The target is the nitrogen regulatory protein GlnK1.

Target sequence: MVAMKYVIAMIRPERLDAVKRELQKIEVSRLTVSSVSGYGAQKGYMEIYRAMEYDANLLEKIKIEIAVNDEFLEPTIEAIKTGAKGSDGYVGSGKIFVLPLENVIRIRTNETGPEAI

Starting binder: GLTPLQQIAAKGPWKNKSEKDHIQIIEYVVEEFKKEFPDLKVNADLYVSKKTGRIIVVFDSPDGEVFVAEIKQDGSYEFEYRPDITVIFIDNN

Computed backbone of the complex, before any changes:
Amino acid sequence: MVAMKYVIAMIRPERLDAVKRELQKIEVSRLTVSSVSGYGAQKGYMEIYRAMEYDANLLEKIKIEIAVNDEFLEPTIEAIKTGAKGSDGYVGSGKIFVLPLENVIRIRTNETGPEAI
Amino acid sequence: GLTPLQQIAAKGPWKNKSEKDHIQIIEYVVEEFKKEFPDLKVNADLYVSKKTGRIIVVFDSPDGEVFVAEIKQDGSYEFEYRPDITVIFIDNN
């Protein structure tokens, strides 16, 4: 039973091309890209109001979604981290969420599970 | 009466809400989270789909615990504990 993961990365829009290049190096080329608006609140509940008032604008983010087999999970995470980081140590480079993925079905071939990725 | 979140929901679909509305939503939902989990320190992120207006709030703790709430169009939500989700921060250092 080969486990699969669903990877969701929220990154800065200007880093998308760098992330795609890193993923291509490990032969991960099937991804979904969409735009989201994001708001962050940090450091517990008392800090949340200050951060929200201080930064009134929603930040544009790119959401990347990738289905991977378990053996590619760590290389995929590393590729995203490498591509998403800025050279200047800028805060807010992004987050990666890793979820279990129950099944994948390739509509054209009816392949299922790991082979459908 | 209506909660602040239900008042915002009553004014129209989430897709058409302003930045001010989103700030009010996250503020309200964060306060409600603190009432239910008063001992947890969490980061809260609100995400809005630009295509559909779907609103998700993700809470994550320094210990790696994750809660998710979808804010439905009627203003309802539930805090769902998600031990199956791993959060990884992209750190520049």

All structures and effects on binding described here come from computational prediction, not from laboratory measurement.

Round 1 makes the swap p.Ile90Gln in the starting binder, the initial baseline: a far worse binder is predicted. The binder's Ile90 sits in a loop, nestled among target residues that include Lys81, Ala84, Lys85 and Ile96, and its backbone hydrogen-bonds to the target's Gly94. With glutamine, no reliable bound arrangement emerges. A polar amide probably suits this niche poorly, since burying it costs hydrogen bonds to water. Isoleucine stays.

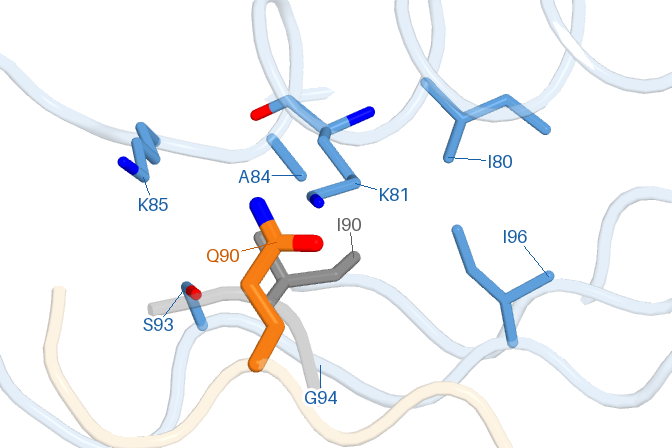
Close-up of p.Ile90Gln, with the old side chain in gray, the new one in orange, and target residues including Lys81, Ala84, Lys85 and Ile96 in blue. Here and below, any dashes link polar atoms that lie close in one sampled model; a bond that most other predictions lack is treated as absent in the text.

Round 2 sets p.Ile85Ala against the baseline: predicted binding is much weaker. This loop isoleucine of the binder rests on the target's Phe97 and Leu99. Alanine's lone methyl group is probably too short to cover that hydrophobic pair, and the variant cannot be placed on the target with confidence. The swap is dropped.

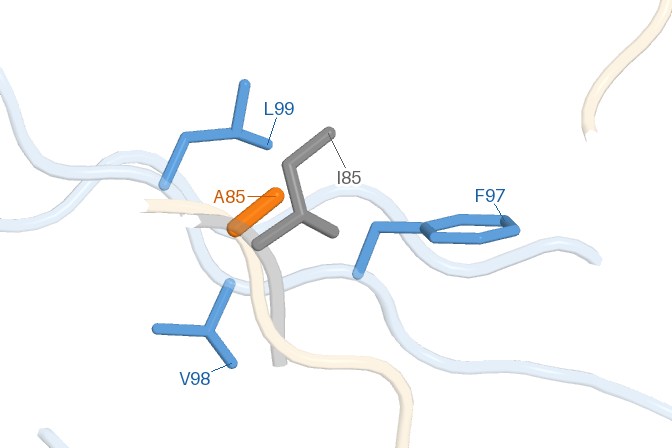
The p.Ile85Ala swap beside the target's Phe97, Val98 and Leu99.

In round 3, p.Asp84Val is a large predicted loss for binding. The binder's Asp84, in the same loop, lies against the target's Pro100, whereas the valine variant has no dependable binding mode. Valine might seem a natural partner for a proline ring, so that contact alone does not explain the loss. Aspartate is retained.

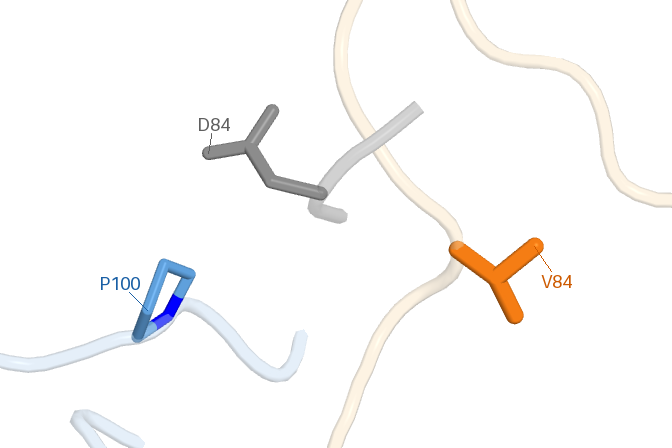
The p.Asp84Val variant laid onto the baseline's pose, near the target's Pro100.

As a result of p.Tyr47Phe in round 4, predicted affinity is lost. Both rings, projecting from the binder's first strand, meet the target's Met10, but elsewhere the binder's Glu19 loses its hydrogen bond to the backbone of the target's Leu58. Only a hydroxyl has been removed, which suggests that it helps seat the binder, though the contacts do not show how. Tyrosine stays.

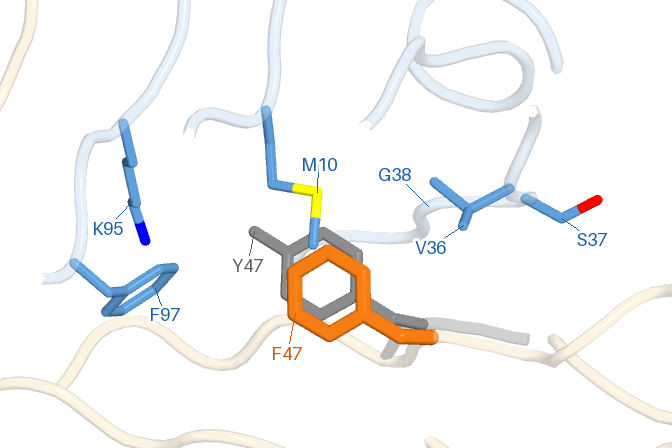
The p.Tyr47Phe swap among target residues including Met10, Lys95 and Phe97.

Round 5 brings p.Thr86Phe: a much poorer binder in the prediction. Thr86, in the binder's fourth strand, pairs backbone to backbone with the target's Val98, and after the swap the bound position is uncertain. Phenylalanine could in principle make the same bond, so the likelier trouble is its bulk or the loss of threonine's strand-favoring branched shape. The swap is set aside.

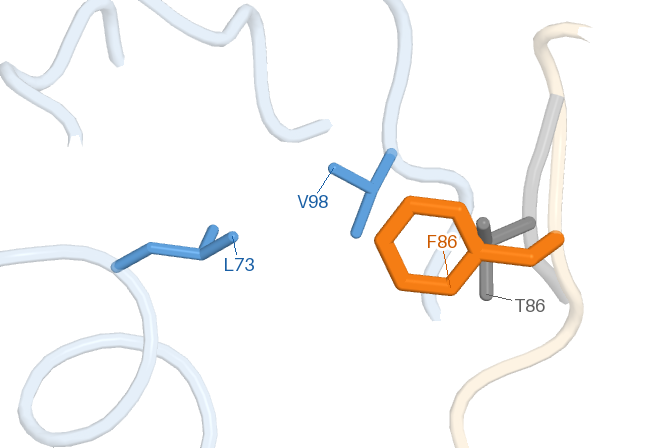
The p.Thr86Phe variant overlaid on the baseline's pose, with the target's Leu73 and Val98.

Round 6 compares p.Val48Asn with the baseline: modelled binding is far weaker. Val48 joins the binder's first strand to the target's Ser37 through a backbone hydrogen bond, and the variant yields no trustworthy complex. Asparagine is more polar than valine and much less inclined to form a strand, so it may unsettle this pairing. Valine remains.

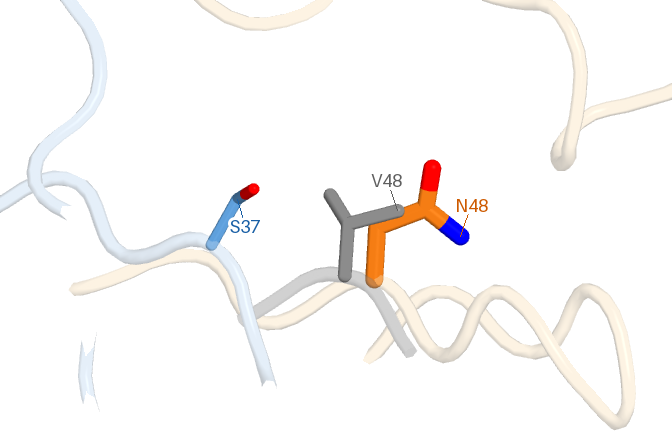
The p.Val48Asn variant placed on the baseline's pose, next to the target's Ser37.

In round 7, p.Val30Glu is predicted to be about binding-neutral. Val30, on the binder's second helix, has no lasting contact with the target, and glutamate only grazes the target's Ala41. A hydrogen bond from the binder's Asn92 to the backbone of the target's Tyr90 disappears at no evident cost. The position seems peripheral, and the baseline is unchanged.

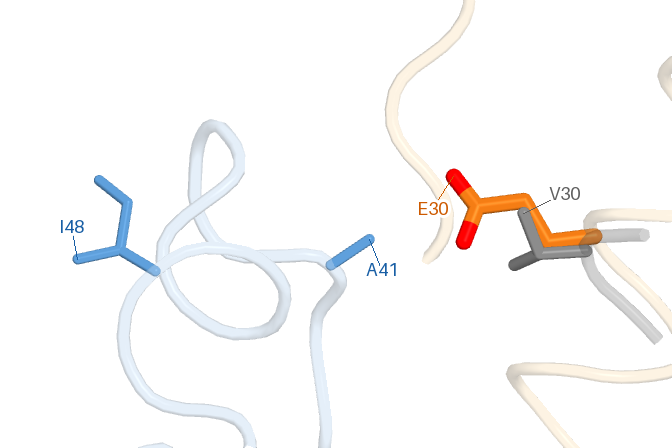
The p.Val30Glu swap with the target's Ala41 and Ile48.

With p.Ser49Trp in round 8, computed affinity falls. Ser49, in the binder's first strand, only brushes the target's Val36. Tryptophan reaches the target's Met46, but the binder shifts: its Lys50 leaves the target's Ser35 and Val36, and its Glu19 loses the bond to the target's Leu58. A new hydrogen bond from the binder's Asp91 to the target's Gly92 backbone apparently cannot repay the cost of accommodating the large ring. Serine stays.

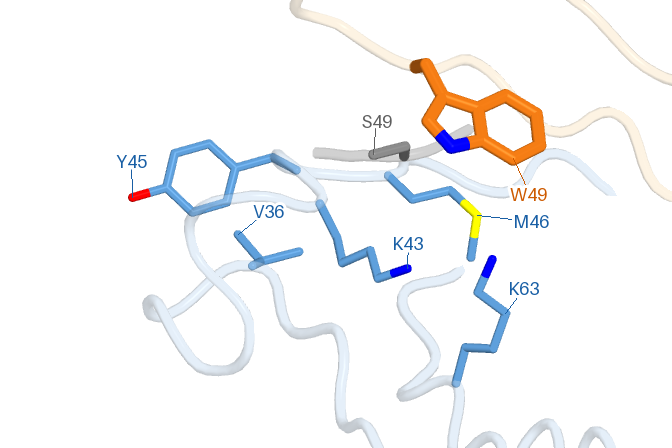
The p.Ser49Trp swap among target residues including Val36, Tyr45 and Met46.

Round 9 tries p.Glu27Arg: essentially no change in predicted binding. Glu27, on the binder's second helix, has no consistent partner on the target, while the longer arginine reaches the target's Met52. The binder's Asn92 again loses its bond to the target's Tyr90. An added contact need not mean added affinity, and the swap is not carried forward.

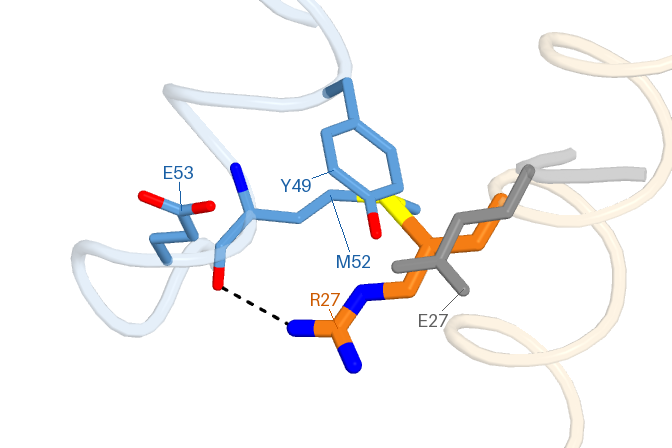
The p.Glu27Arg swap with the target's Tyr49, Met52 and Glu53.

Round 10 weighs p.Asp91Ala against the baseline: the two are roughly equivalent in the prediction. The backbone of Asp91, in the binder's tail, hydrogen-bonds to the target's Lys85. Alanine keeps no regular contact, and the bond from the binder's Asn92 to the target's Tyr90 also goes. These polar links may be worth little because water can replace them. The baseline keeps aspartate.

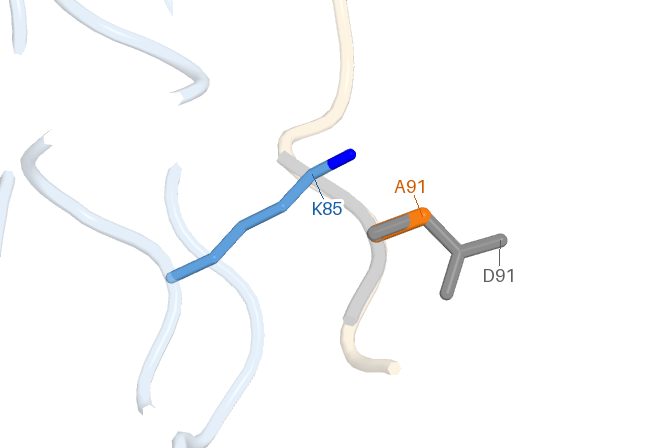
The p.Asp91Ala swap beside the target's Lys85.

In round 11, p.Asp84His is a heavy loss for modelled binding. Where the binder's loop aspartate leans on the target's Pro100, histidine leaves the complex poorly defined. A polar ring serves no better than valine, hinting that polarity alone is not enough here. The swap is discarded.

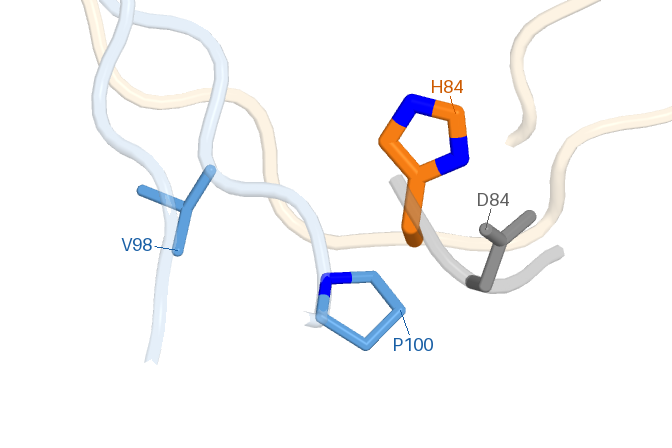
The p.Asp84His variant laid onto the baseline's pose, with the target's Val98 and Pro100.

As a result of p.Ile88Tyr in round 12, predicted affinity is neither clearly gained nor lost. Ile88, in the binder's fourth strand, touches the target's Ile77 and pairs with the backbone of the target's Ile96. Tyrosine preserves both interactions and also meets the target's Val98. There appears to be room for a ring but no reward for it, so isoleucine stays.

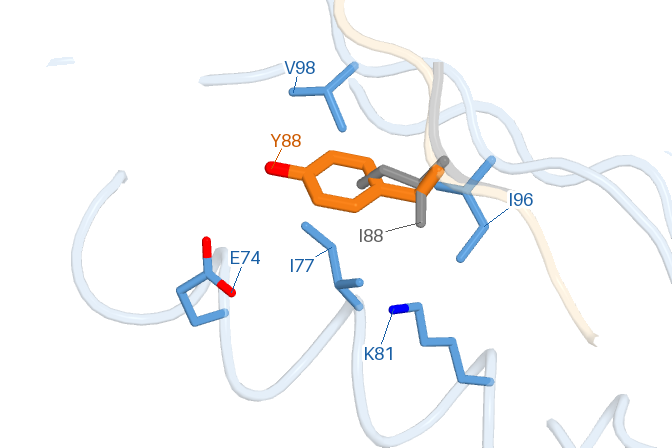
The p.Ile88Tyr swap among target residues including Ile77, Ile96 and Val98.

Round 13 introduces p.Asp84Phe: a far worse binder is expected. The contact of the binder's aspartate with the target's Pro100 gives way to an unresolved binding mode. Valine, histidine and phenylalanine differ widely, yet all remove a negative charge and a small side chain well suited to turns. Either property could be what this loop needs, and aspartate remains.

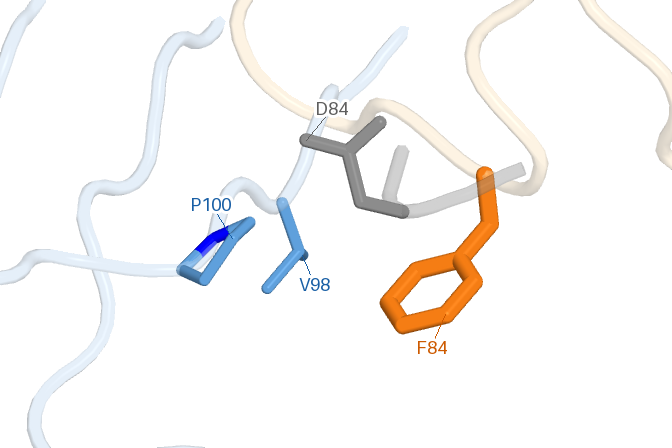
The p.Asp84Phe variant overlaid on the baseline's pose, near the target's Val98 and Pro100.

Round 14 tests p.Ala44Pro against the baseline: computed binding is much weaker. Ala44, in the binder's first strand, shares a backbone hydrogen bond with the target's Ala41, and the proline variant finds no convincing fit. Proline lacks an amide hydrogen and restricts the backbone's angles, so it plausibly disrupts the strand. Alanine is kept.

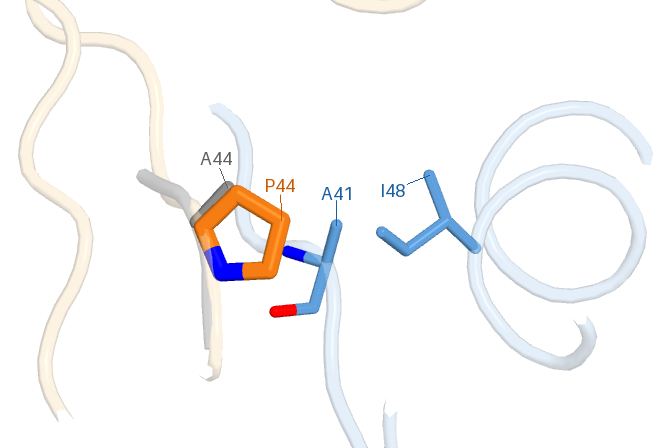
The p.Ala44Pro variant placed on the baseline's pose, with the target's Ala41 and Ile48.

In round 15, p.Glu19Asp is a predicted gain for binding. From the binder's second helix, either acid lies against the target's Asn57 and Leu58 and hydrogen-bonds to the latter's backbone. The differences appear elsewhere: the binder's Ile23 now meets the target's Ala56 and Leu58, and the binder's Tyr47 meets the target's Phe97, although the binder's Asn92 loses its bond to the target's Tyr90. Being one methylene shorter, aspartate may draw the hydrophobic surfaces together while holding the same anchor. This variant becomes the baseline.

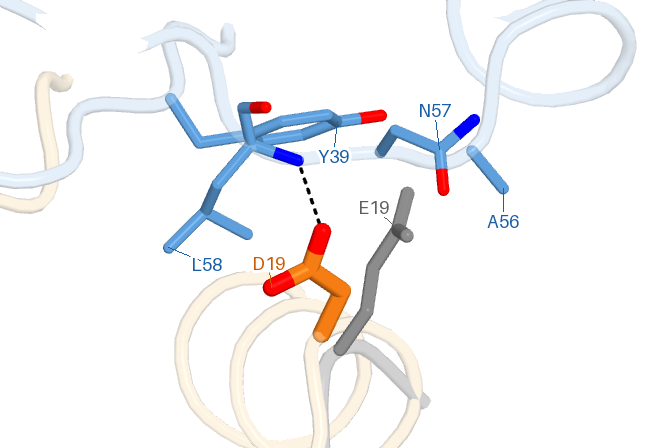
The p.Glu19Asp swap with the target's Tyr39, Ala56, Asn57 and Leu58.

Through p.Ile26Tyr in round 16, modelled affinity is gained. In the current baseline, Ile26 on the binder's second helix rests against the target's Tyr39. Tyrosine keeps that contact and extends to the target's Gly40. Glycine leaves its backbone accessible, and a flat ring may cover such a surface better than a branched side chain does. The swap joins p.Glu19Asp in the baseline.

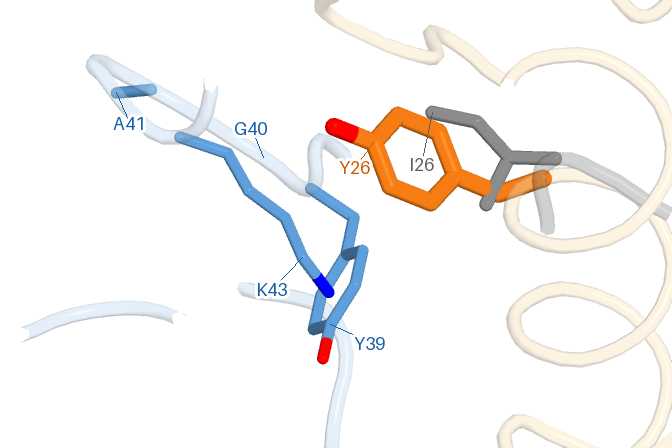
The p.Ile26Tyr swap with the target's Tyr39, Gly40, Ala41 and Lys43.

Round 17 makes p.Phe89Asp: a better binder, by prediction. Phe89, in the binder's fourth strand, lies along the target's Lys95, whereas aspartate makes only glancing contact with that lysine and the neighboring Gly94. Packing therefore does not explain the gain. A negative charge may suit the lysine's surroundings better than a hydrophobic ring, even without a steady salt bridge of its own. The swap is added to the baseline.

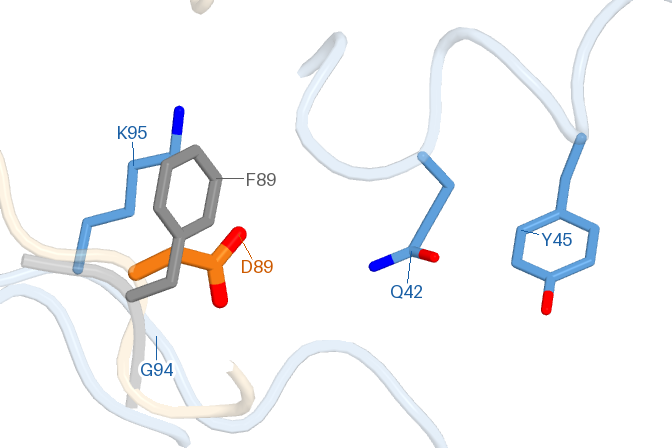
The p.Phe89Asp swap with the target's Gln42, Tyr45, Gly94 and Lys95.

Round 18 sets p.Tyr47Gly against the baseline: predicted binding is far weaker. The binder's Tyr47 spans the target's Met10 and Phe97, while glycine merely skims the target's Ser37. Removing the ring probably leaves a gap over this hydrophobic patch and loosens the binder's first strand. That fits the milder loss with phenylalanine, which retains the ring. Tyrosine stays.

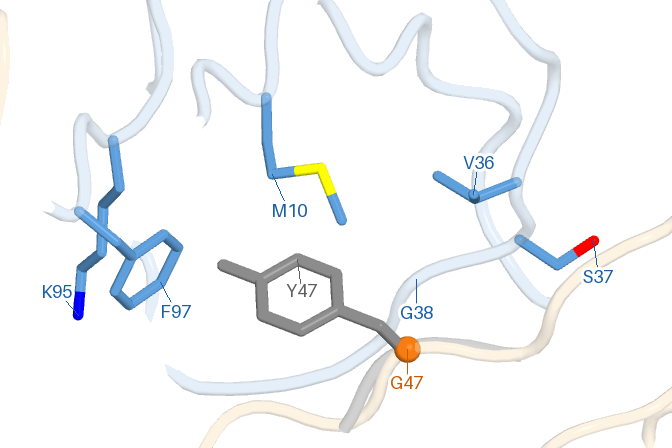
The p.Tyr47Gly swap among target residues including Met10, Ser37 and Phe97.

In round 19, p.Asp45Asn is computed to be roughly binding-neutral. Asp45, in the binder's first strand, forms a salt bridge with the target's Lys95, while asparagine only brushes the target's Tyr39, Gly40 and Lys95. The binder's Asp60 also loses its bridge to that lysine, but the binder's Asp89 forms one. This exchange of partners may explain why so little changes overall. The swap is not adopted.

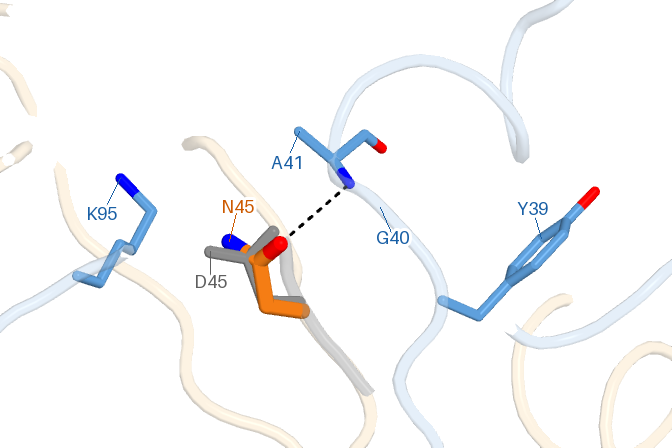
The p.Asp45Asn swap with the target's Tyr39, Gly40, Ala41 and Lys95.

The best design of the series carries p.Glu19Asp + p.Ile26Tyr + p.Phe89Asp and is predicted to bind far better than the starting binder, with a confidently modelled interface.

Final binder: GLTPLQQIAAKGPWKNKSDKDHIQIYEYVVEEFKKEFPDLKVNADLYVSKKTGRIIVVFDSPDGEVFVAEIKQDGSYEFEYRPDITVIDIDNN

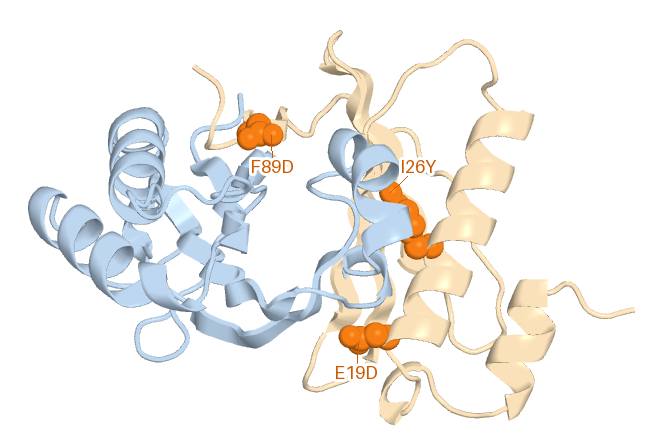
The whole final complex, with the target in pale blue, the binder in pale orange, and the side chains that differ from the start as orange spheres.

Against GlnK1, the predictions favor a binder that pairs its backbone with two target strands. The binder's Leu46, Val48 and Lys50 run along the target's Tyr39, Ser37 and Ser35, while the binder's Thr86, Ile88 and Ile90 follow the target's Val98, Ile96 and Gly94. Strand-friendly branched side chains are preferred at binder positions 48 and 86. So is substantial hydrophobic cover, with the binder's Tyr47 over the target's Met10 and Phe97, the binder's Ile85 over the target's Phe97 and Leu99, and the binder's Ile90 in the niche by the target's Ala84 and Ile96.

On the binder's second helix, the predictions favor a short acid at position 19 to hold the backbone of the target's Leu58, and tyrosine at 26 against the target's Tyr39. They also favor acidic surroundings for the target's Lys95, supplied by binder positions 45, 60 and 89, although the charge at 45 appears dispensable when the other two are present. Binder position 84 does best as aspartate, while 27, 30, 88 and 91 each tolerate the one alternative tried. The binder changes they argue against are proline at 44, loss of the hydroxyl or ring at 47, polar amides at 48 or 90, a shortened side chain at 85, and bulky aromatics at 49 or 86.